Client: What surface does this minibinder cover on its target, an Apea-like HEPN domain-containing protein from Sphingomonadaceae?

Consultant: A largely hydrophobic stretch of helix and an adjoining loop, bordered by charged residues. All outcomes here are predictions from modelled complexes, and neither they nor the structures are measured.

Client: The target sequence is: MGKVGYDQFEGLRRLGQARAKLDDRAGIILTYHAALEREMDVMLARLLPRSEKLRGLGFGQKLSVLEAAWKGSADAGDKLGRALFRFNELRNAVAHGDRVKEVDEKLKLLTEAFDVILPGAAKVGDVELVAAGLVGFLADGPLNIDELKVSTGADRPSRARPLPSS

The starting binder is: MKKPNFDPLRKLIKLMKEIAGMEPEEQVEELVEFIREKLLDTADIEAGIIHGLIKAHVRLIYELEELEEKKEKALRKLDEAYEEVMREKQ

Modelled complex:
């Protein structure tokens, strides 16, 4: 359903008066959702030879392709994928006019998923910082696999290694 | 409870808002200086996130400038065509 300005037509104005108020954060969430989708498109173009064929897919479908095509560490891909999934859920809740309580729950889950990536960086409800961090992680974070694999080796174990004394 | 040093990401977001009115080249200079001043003391993971965010932001700055230039050119063409027609009507 395409958007029509609520004040442009009398019939739509009356429907708008009957609808529940949209969450105040909707503009920011929708804007960053579009930014994240754009950055996913950029990453998919780096991973896949004919990524333009994905142009008709939605955010969730592109996310599934990104997760399947991910060439970095499984840990990094899972963390990024979970955070992007939670952002898409948050955007859907806002776009559907869900109640503030439901939007708050989705935002809490998103913040928790981001905390796994960058512990302590975002306060609960800080959607702008979370979105910016995810854009950065997706665009060219330290987990960009091609450069990291060349410098760190392909078989690095997940277990911690002791630090040398010197 | 000590906060991690994630002030750089928050400071970057604030900076990007503060410089949004500048010319694109000036915005880039501010962002380069932010990298030079802040990332030496920033954990590698956060520094990478910041680097990626700056690159995405700079790409957006120039894409918006290019689109604005295309829009202005199109509007000038429309104005010229309109005035040509109005002169012919005289």
């Amino acid at each position: 359903m395409g958007k029509v300005g609520y004040d442009q037509f009398e019939g739509l104005r009356r429907l708008g008066q009957a609808r529940a108020k949209l969450d105040d954060r909707a503009g920011i969430i929708l804007t960053y959702h579009a930014a994240l989708e754009r950055e996913m498109d950029v990453m998919l173009a780096r991973l896949l030879p004919r990524s333009e064929k994905l142009r008709g897919l939605g955010f969730g479908q592109k996310l599934s392709v990104l997760e399947a095509a991910w060439k970095g560490s499984a840990d990094a891909g899972d963390k990024l994928g979970r955070a992007l999934f939670r952002f898409n859920e948050l955007r859907n809740a806002v776009a559907h006019g869900d109640r503030v309580k439901e939007v708050d729950e989705k935002l809490k889950l998103l913040t928790e998923a981001f905390d796994v990536i960058l512990p302590g960086a975002a306060k609960v409800g800080d959607v702008e910082l979370v979105a910016a961090g995810l854009v950065g992680f997706l665009a060219d974070g330290p987990l960009n696999i091609d450069e990291l694999k060349v410098s760190t080796g392909a078989d690095r174990p997940s277990r911690a290694r002791p630090l040398p004394s010197s | 409870m000590k906060k991690p040093n994630f002030d750089p990401l928050r400071k970057l977001i604030k900076l990007m808002k503060e410089i949004a009115g500048m010319e694109p080249e000036e915005q880039v200079e501010e962002l380069v200086e932010f990298i030079r001043e802040k990332l030496l003391d920033t954990a590698d993971i956060e520094a990478g996130i910041i680097h990626g965010l700056i690159k995405a932001h700079v790409r957006l700055i120039y894409e918006l400038e290019e689109l604005e230039e295309k829009k202005e050119k199109a509007l000038r063409k429309l104005d010229e065509a309109y005035e040509e027609v109005m002169r012919e009507k005289q």

How do they meet?

Consultant: The binder's first helix lays L9 and I13 against target L129, while R10 and K17 pair with target D126 and E128. Its third helix sets I49 and L53 against the target surface from A132 to F137.

Client: What does A56->S/L60->F do in the binder's third helix?

Consultant: Predicted binding is improved, making this the best design so far. A56 only grazes the target, whereas the S56 hydroxyl hydrogen-bonds to target E39. F60 reaches target R38, which L60 does not. The pose also shifts, bringing binder P4 and F6 into new contacts, so neither edit earns sole credit.

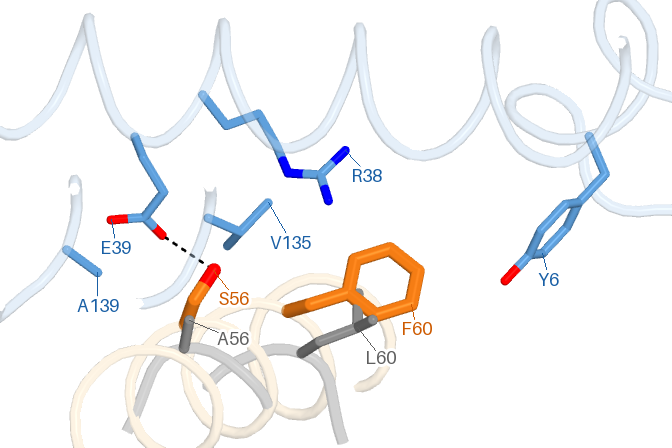
A56->S/L60->F near target R38 and E39, with old side chains gray, new ones orange and target residues blue. Throughout, dashed lines are the polar contacts of just the one model drawn; the text follows the consensus of the predictions, so the two can differ.

Client: Building on that, what about G48->K/R59->Y in the same helix?

Consultant: The predicted effect is strongly negative, with no reliable placement of the binder. Tyrosine cannot keep R59's salt bridge to target E39, and lysine may be too large where G48 skims target G136 and D140.

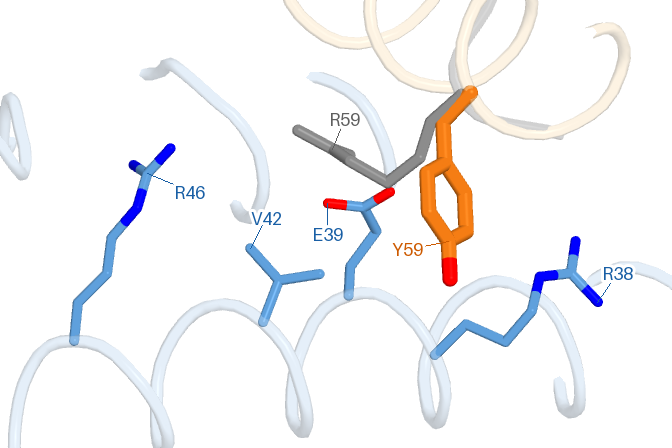
R59->Y beside target R38, E39, V42 and R46.

Client: And E63->G/E68->R/K71->N, in the third and fourth helices?

Consultant: That variant is predicted to bind more weakly. These positions have little target contact before and no steady contact afterwards. The pose moves and binder F6 leaves target P119. Glycine might loosen the helix, but the contacts offer no clear cause.

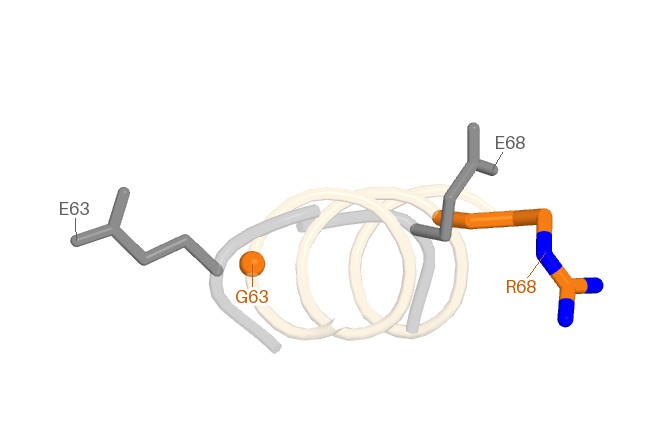
E68->R and E63->G, with no target residue close enough to show.

Client: How does F6->G/I45->E/E66->G fare?

Consultant: The modelled interface improves, and this becomes the best design so far. Glycine gives up loop residue F6's packing across target L118 to A121, E45 in the third helix only brushes target L118 where I45 packs, and loop position 66 stays clear. In the shifted pose, however, binder R10 regains its salt bridge to target D126 and its hydrogen bond to the A121 backbone. Removing bulk may let it settle there.

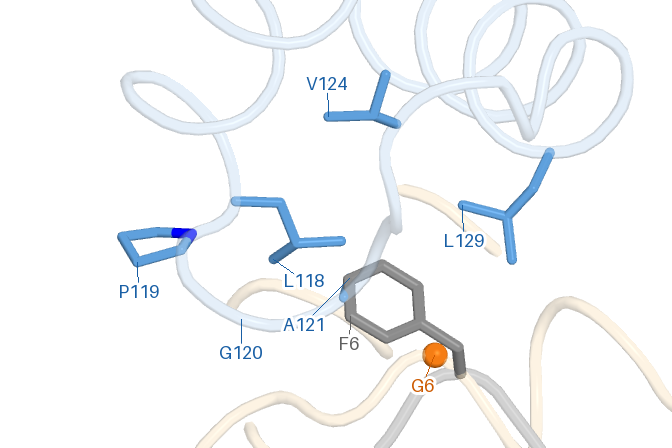
F6->G against target L118 to A121, V124 and L129.

Client: What happens with E46->K/S56->D in the third helix?

Consultant: Predicted binding is sharply reduced, and no convincing complex forms. Aspartate would put a negative charge against target E39, where S56 makes a hydrogen bond, so repulsion is plausible. Lysine also reverses the charge where E46 rests on target L118.

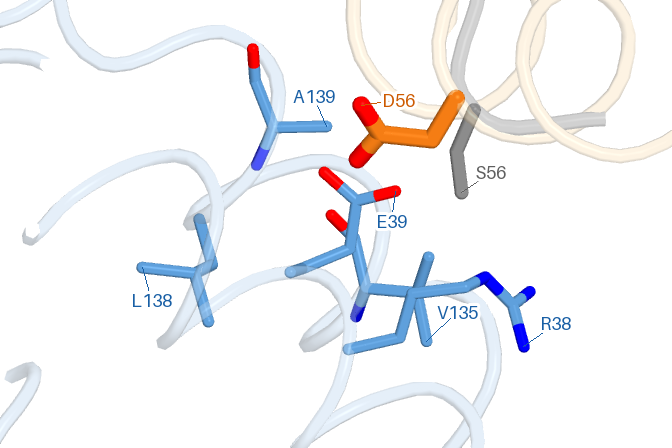
S56->D near target R38, E39 and V135.

Client: What about P4->M/G48->A/Y82->Q?

Consultant: The predicted effect is negative. In the opening loop, M4 keeps proline's contact with target L118 and adds P119. A48 grazes the target as glycine does, and position 82 in the fourth helix stays clear. Binder R59 now lies near the like-charged target R38, which may contribute, as may losing proline's rigidity.

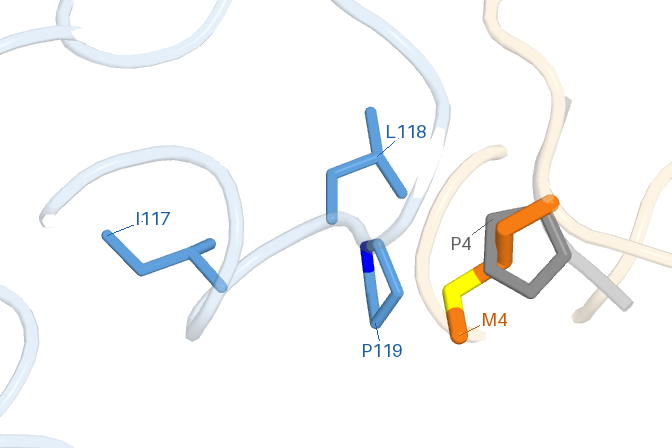
P4->M beside target I117, L118 and P119.

Client: Suppose the edits are L9->K/R10->M/E45->R.

Consultant: The modelled interface deteriorates badly, leaving no dependable pose. Lysine brings charge to L9's hydrophobic contact with target L129, and methionine cannot reproduce R10's bonds to target D126 and A121. Those first-helix losses seem likelier causes than the charge reversal at peripheral position 45.

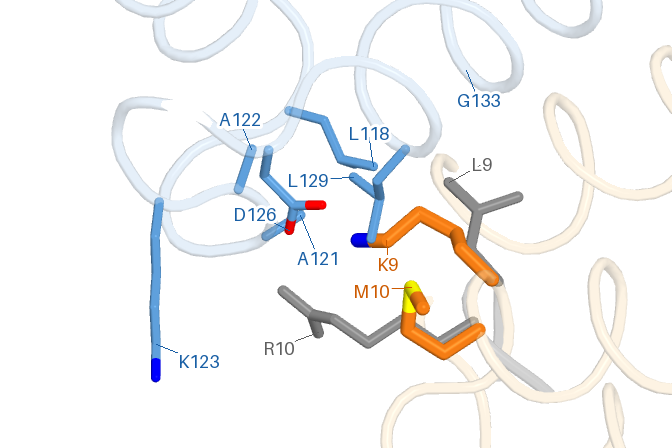
R10->M and L9->K near target A121, D126 and L129.

Client: And K2->L/D44->N/E83->D?

Consultant: It is predicted to bind more tightly and takes over as the best design so far. These positions, in the opening loop, third helix and fourth helix, make no steady target contact before or after, so contacts do not explain the gain.

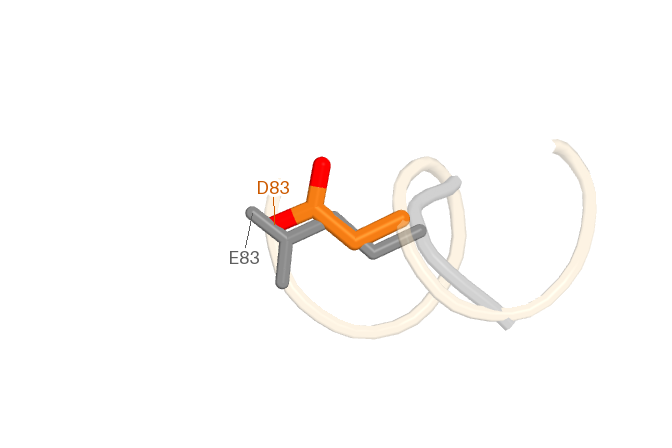
E83->D, with no target residue near enough to draw.

Client: From there, what does H51->F/G52->T/S56->V do along the third helix?

Consultant: Predicted binding is greatly reduced. F51 loses histidine's faint contact with target D140, while T52 presses on A139 and D140, which glycine only skims. V56 rests on target E39 and V135 but cannot make serine's hydrogen bond. The pose shifts, perhaps because the added bulk displaces the helix.

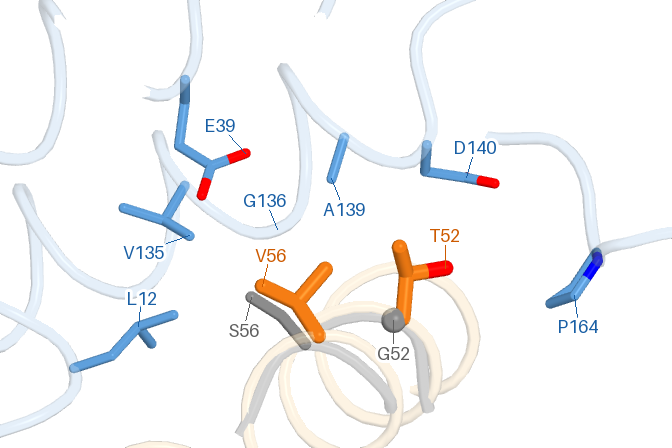
S56->V and G52->T near target E39, V135, A139 and D140.

Client: How about L9->F/E45->D/S56->V?

Consultant: This variant is predicted to bind far more weakly. F9 spreads beyond target L129 to L118, A121, A132 and G133, but the binder shifts: I13 leaves target E128 and A132, and K17 loses its salt bridge. V56 gives up target E39 and D45 leaves L118. A new bridge from binder K55 to target D140 apparently cannot compensate.

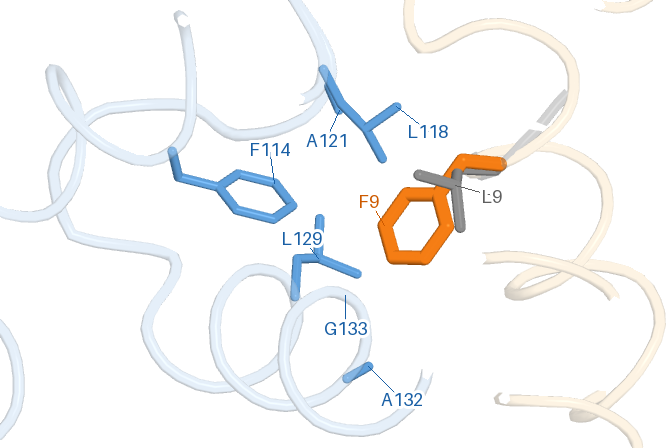
L9->F among target L118, A121, L129, A132 and G133.

Client: What is the result of I13->H/G48->S/F60->W?

Consultant: The predicted effect is heavily negative. In the first helix, I13's packing against target E128 and A132 gives way to glancing contacts with Y32 and E128, suggesting that polar histidine fits poorly. The pose moves, although S48 gains a hydrogen bond to the target G141 backbone and W60 retains R38.

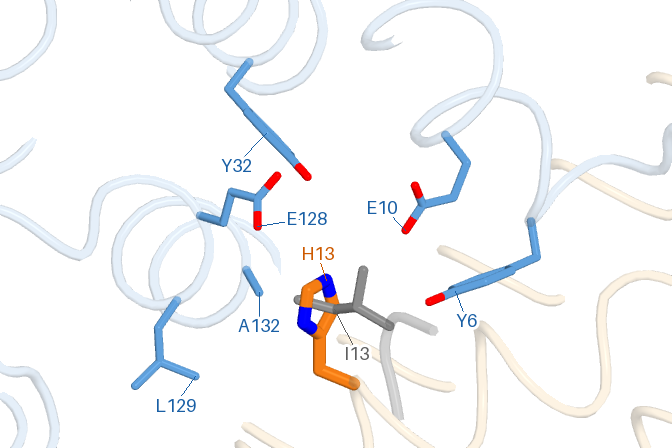
I13->H near target Y32, E128 and A132.

Client: And I13->Y/I49->V?

Consultant: The modelled interface deteriorates markedly. Y13 keeps isoleucine's contacts, adds target L129 and hydrogen-bonds to the E128 backbone. The shorter V49 keeps target G133, G136 and F137 but loses L118. Either that gap or tyrosine's bulk could lie behind the altered pose.

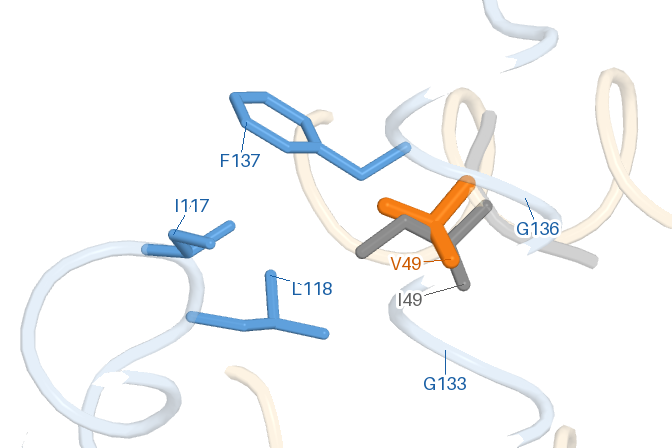
I49->V against target L118, G133, G136 and F137.

Client: What about K55->F/F60->M in the third helix?

Consultant: Predicted binding is essentially unchanged, so the best design so far stands. In a shifted pose, F55 meets target R159 where lysine has no steady partner. M60 lies against target R38 as phenylalanine does, suggesting that a ring is not essential there.

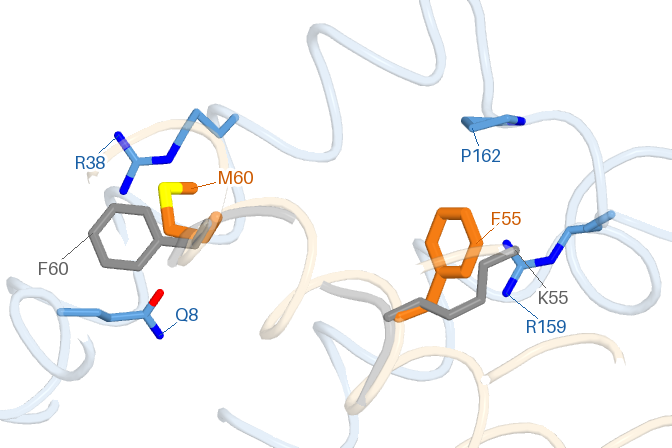
F60->M and K55->F with target R38 and R159.

Client: How does G6->V/E46->S/R59->H turn out?

Consultant: It is predicted to bind much more weakly. V6 packs against target A121, which glycine only brushes, but S46 hardly reaches L118 and H59 loses arginine's bridge to E39. As the binder moves, P4, S56 and F60 lose their packing too. The shorter side chains may leave the third helix poorly anchored.

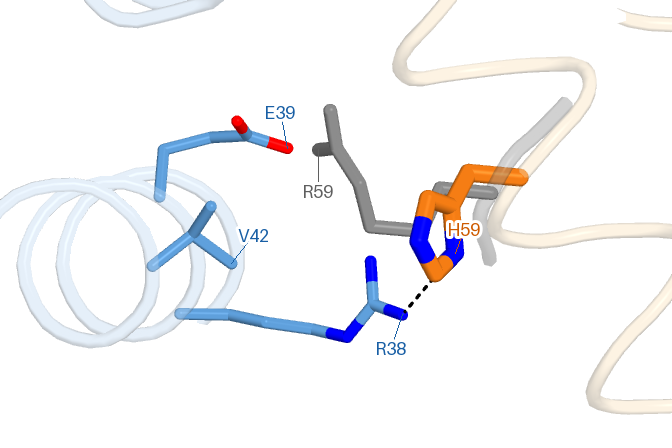
R59->H near target R38, E39 and V42.

Client: What comes of I49->T/S56->Y?

Consultant: Predicted binding is severely reduced, with no credible docking position. Threonine makes I49's contact with target L118 and F137 smaller and more polar, and tyrosine may not fit where serine meets target E39.

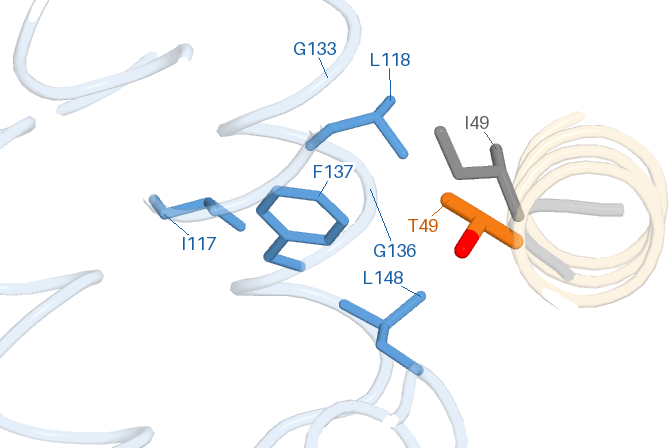
I49->T beside target L118, G133, G136 and F137.

Client: And R10->K/E45->D/S56->T?

Consultant: The predicted effect is strongly negative, and the binder has no settled pose. Lysine keeps the charge but may not span target D126 and the A121 backbone as arginine does. Threonine keeps the hydroxyl but adds a branch beside target E39, and aspartate shortens a marginal contact with L118.

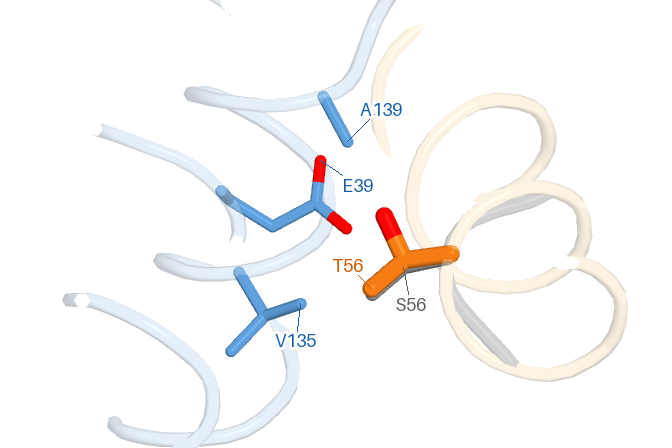
S56->T near target E39, V135 and A139.

Client: What does L9->V/K17->R/E46->D do?

Consultant: The modelled interface deteriorates drastically, with no trustworthy arrangement. The shorter valine and aspartate may fall short of target L129 and L118, where L9 and E46 rest. Arginine could in principle keep K17's bridge from the first helix to target E128, but its effect cannot be separated.

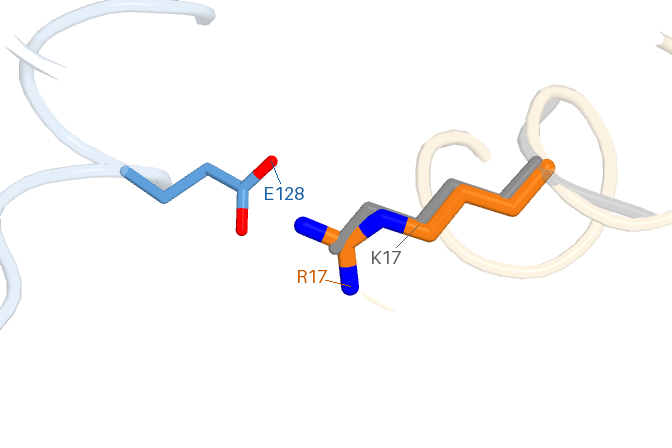
K17->R beside target E128.

Client: And P4->F/R10->M/G52->I?

Consultant: This variant is predicted to bind far more weakly, with no reliable pose. Methionine removes R10's polar anchor, isoleucine may crowd target G136, A139 and D140 where glycine sits close, and phenylalanine replaces the rigid proline against target L118.

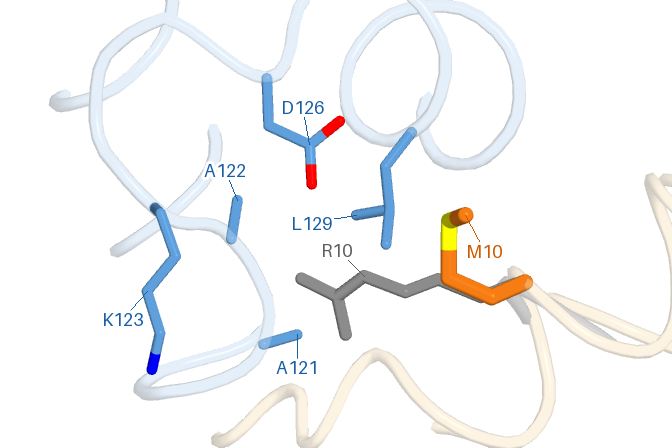
R10->M near target A121, D126 and L129.

Client: Which design comes out best overall?

Consultant: The one combining A56->S/L60->F, F6->G/I45->E/E66->G and K2->L/D44->N/E83->D. It has a confident modelled interface and is predicted to bind far more tightly than the start.

Its sequence is: MLKPNGDPLRKLIKLMKEIAGMEPEEQVEELVEFIREKLLDTANEEAGIIHGLIKSHVRFIYELEGLEEKKEKALRKLDEAYDEVMREKQ

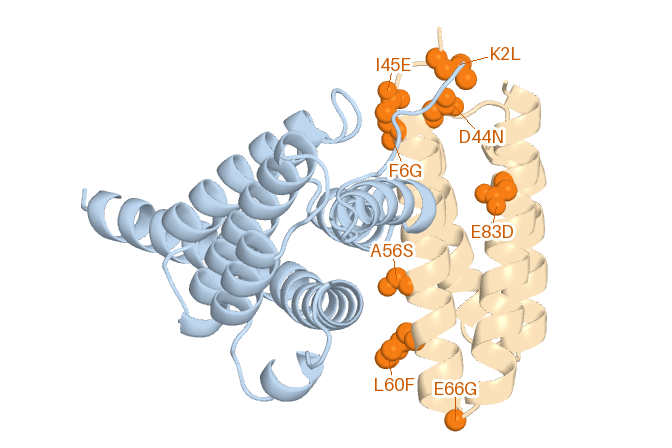
The whole final complex, with the target pale blue, the binder pale orange and side chains that differ from the start as orange spheres.

Client: So what does this target want from a binder?

Consultant: The predictions favor aliphatic side chains at binder L9, I13, I49 and L53, covering target L118, L129 and the helix from A132 to F137, with binder P4 and E46 also resting on L118. Around that core, they favor R10 for target D126 and the A121 backbone, K17 for E128, and both a small hydroxyl at 56 and arginine at 59 for E39. Phenylalanine, or perhaps methionine, at 60 covers target R38.

Because edits come in groups, the cautions are inferences. The predictions favor keeping glycine at binder 6, 48 and 52, and avoiding charged, polar or resized replacements in the core, acidic or bulkier residues at 56, and any loss of arginine at 10 or 59. Extra contacts do not reliably improve predicted binding when they disturb these anchors.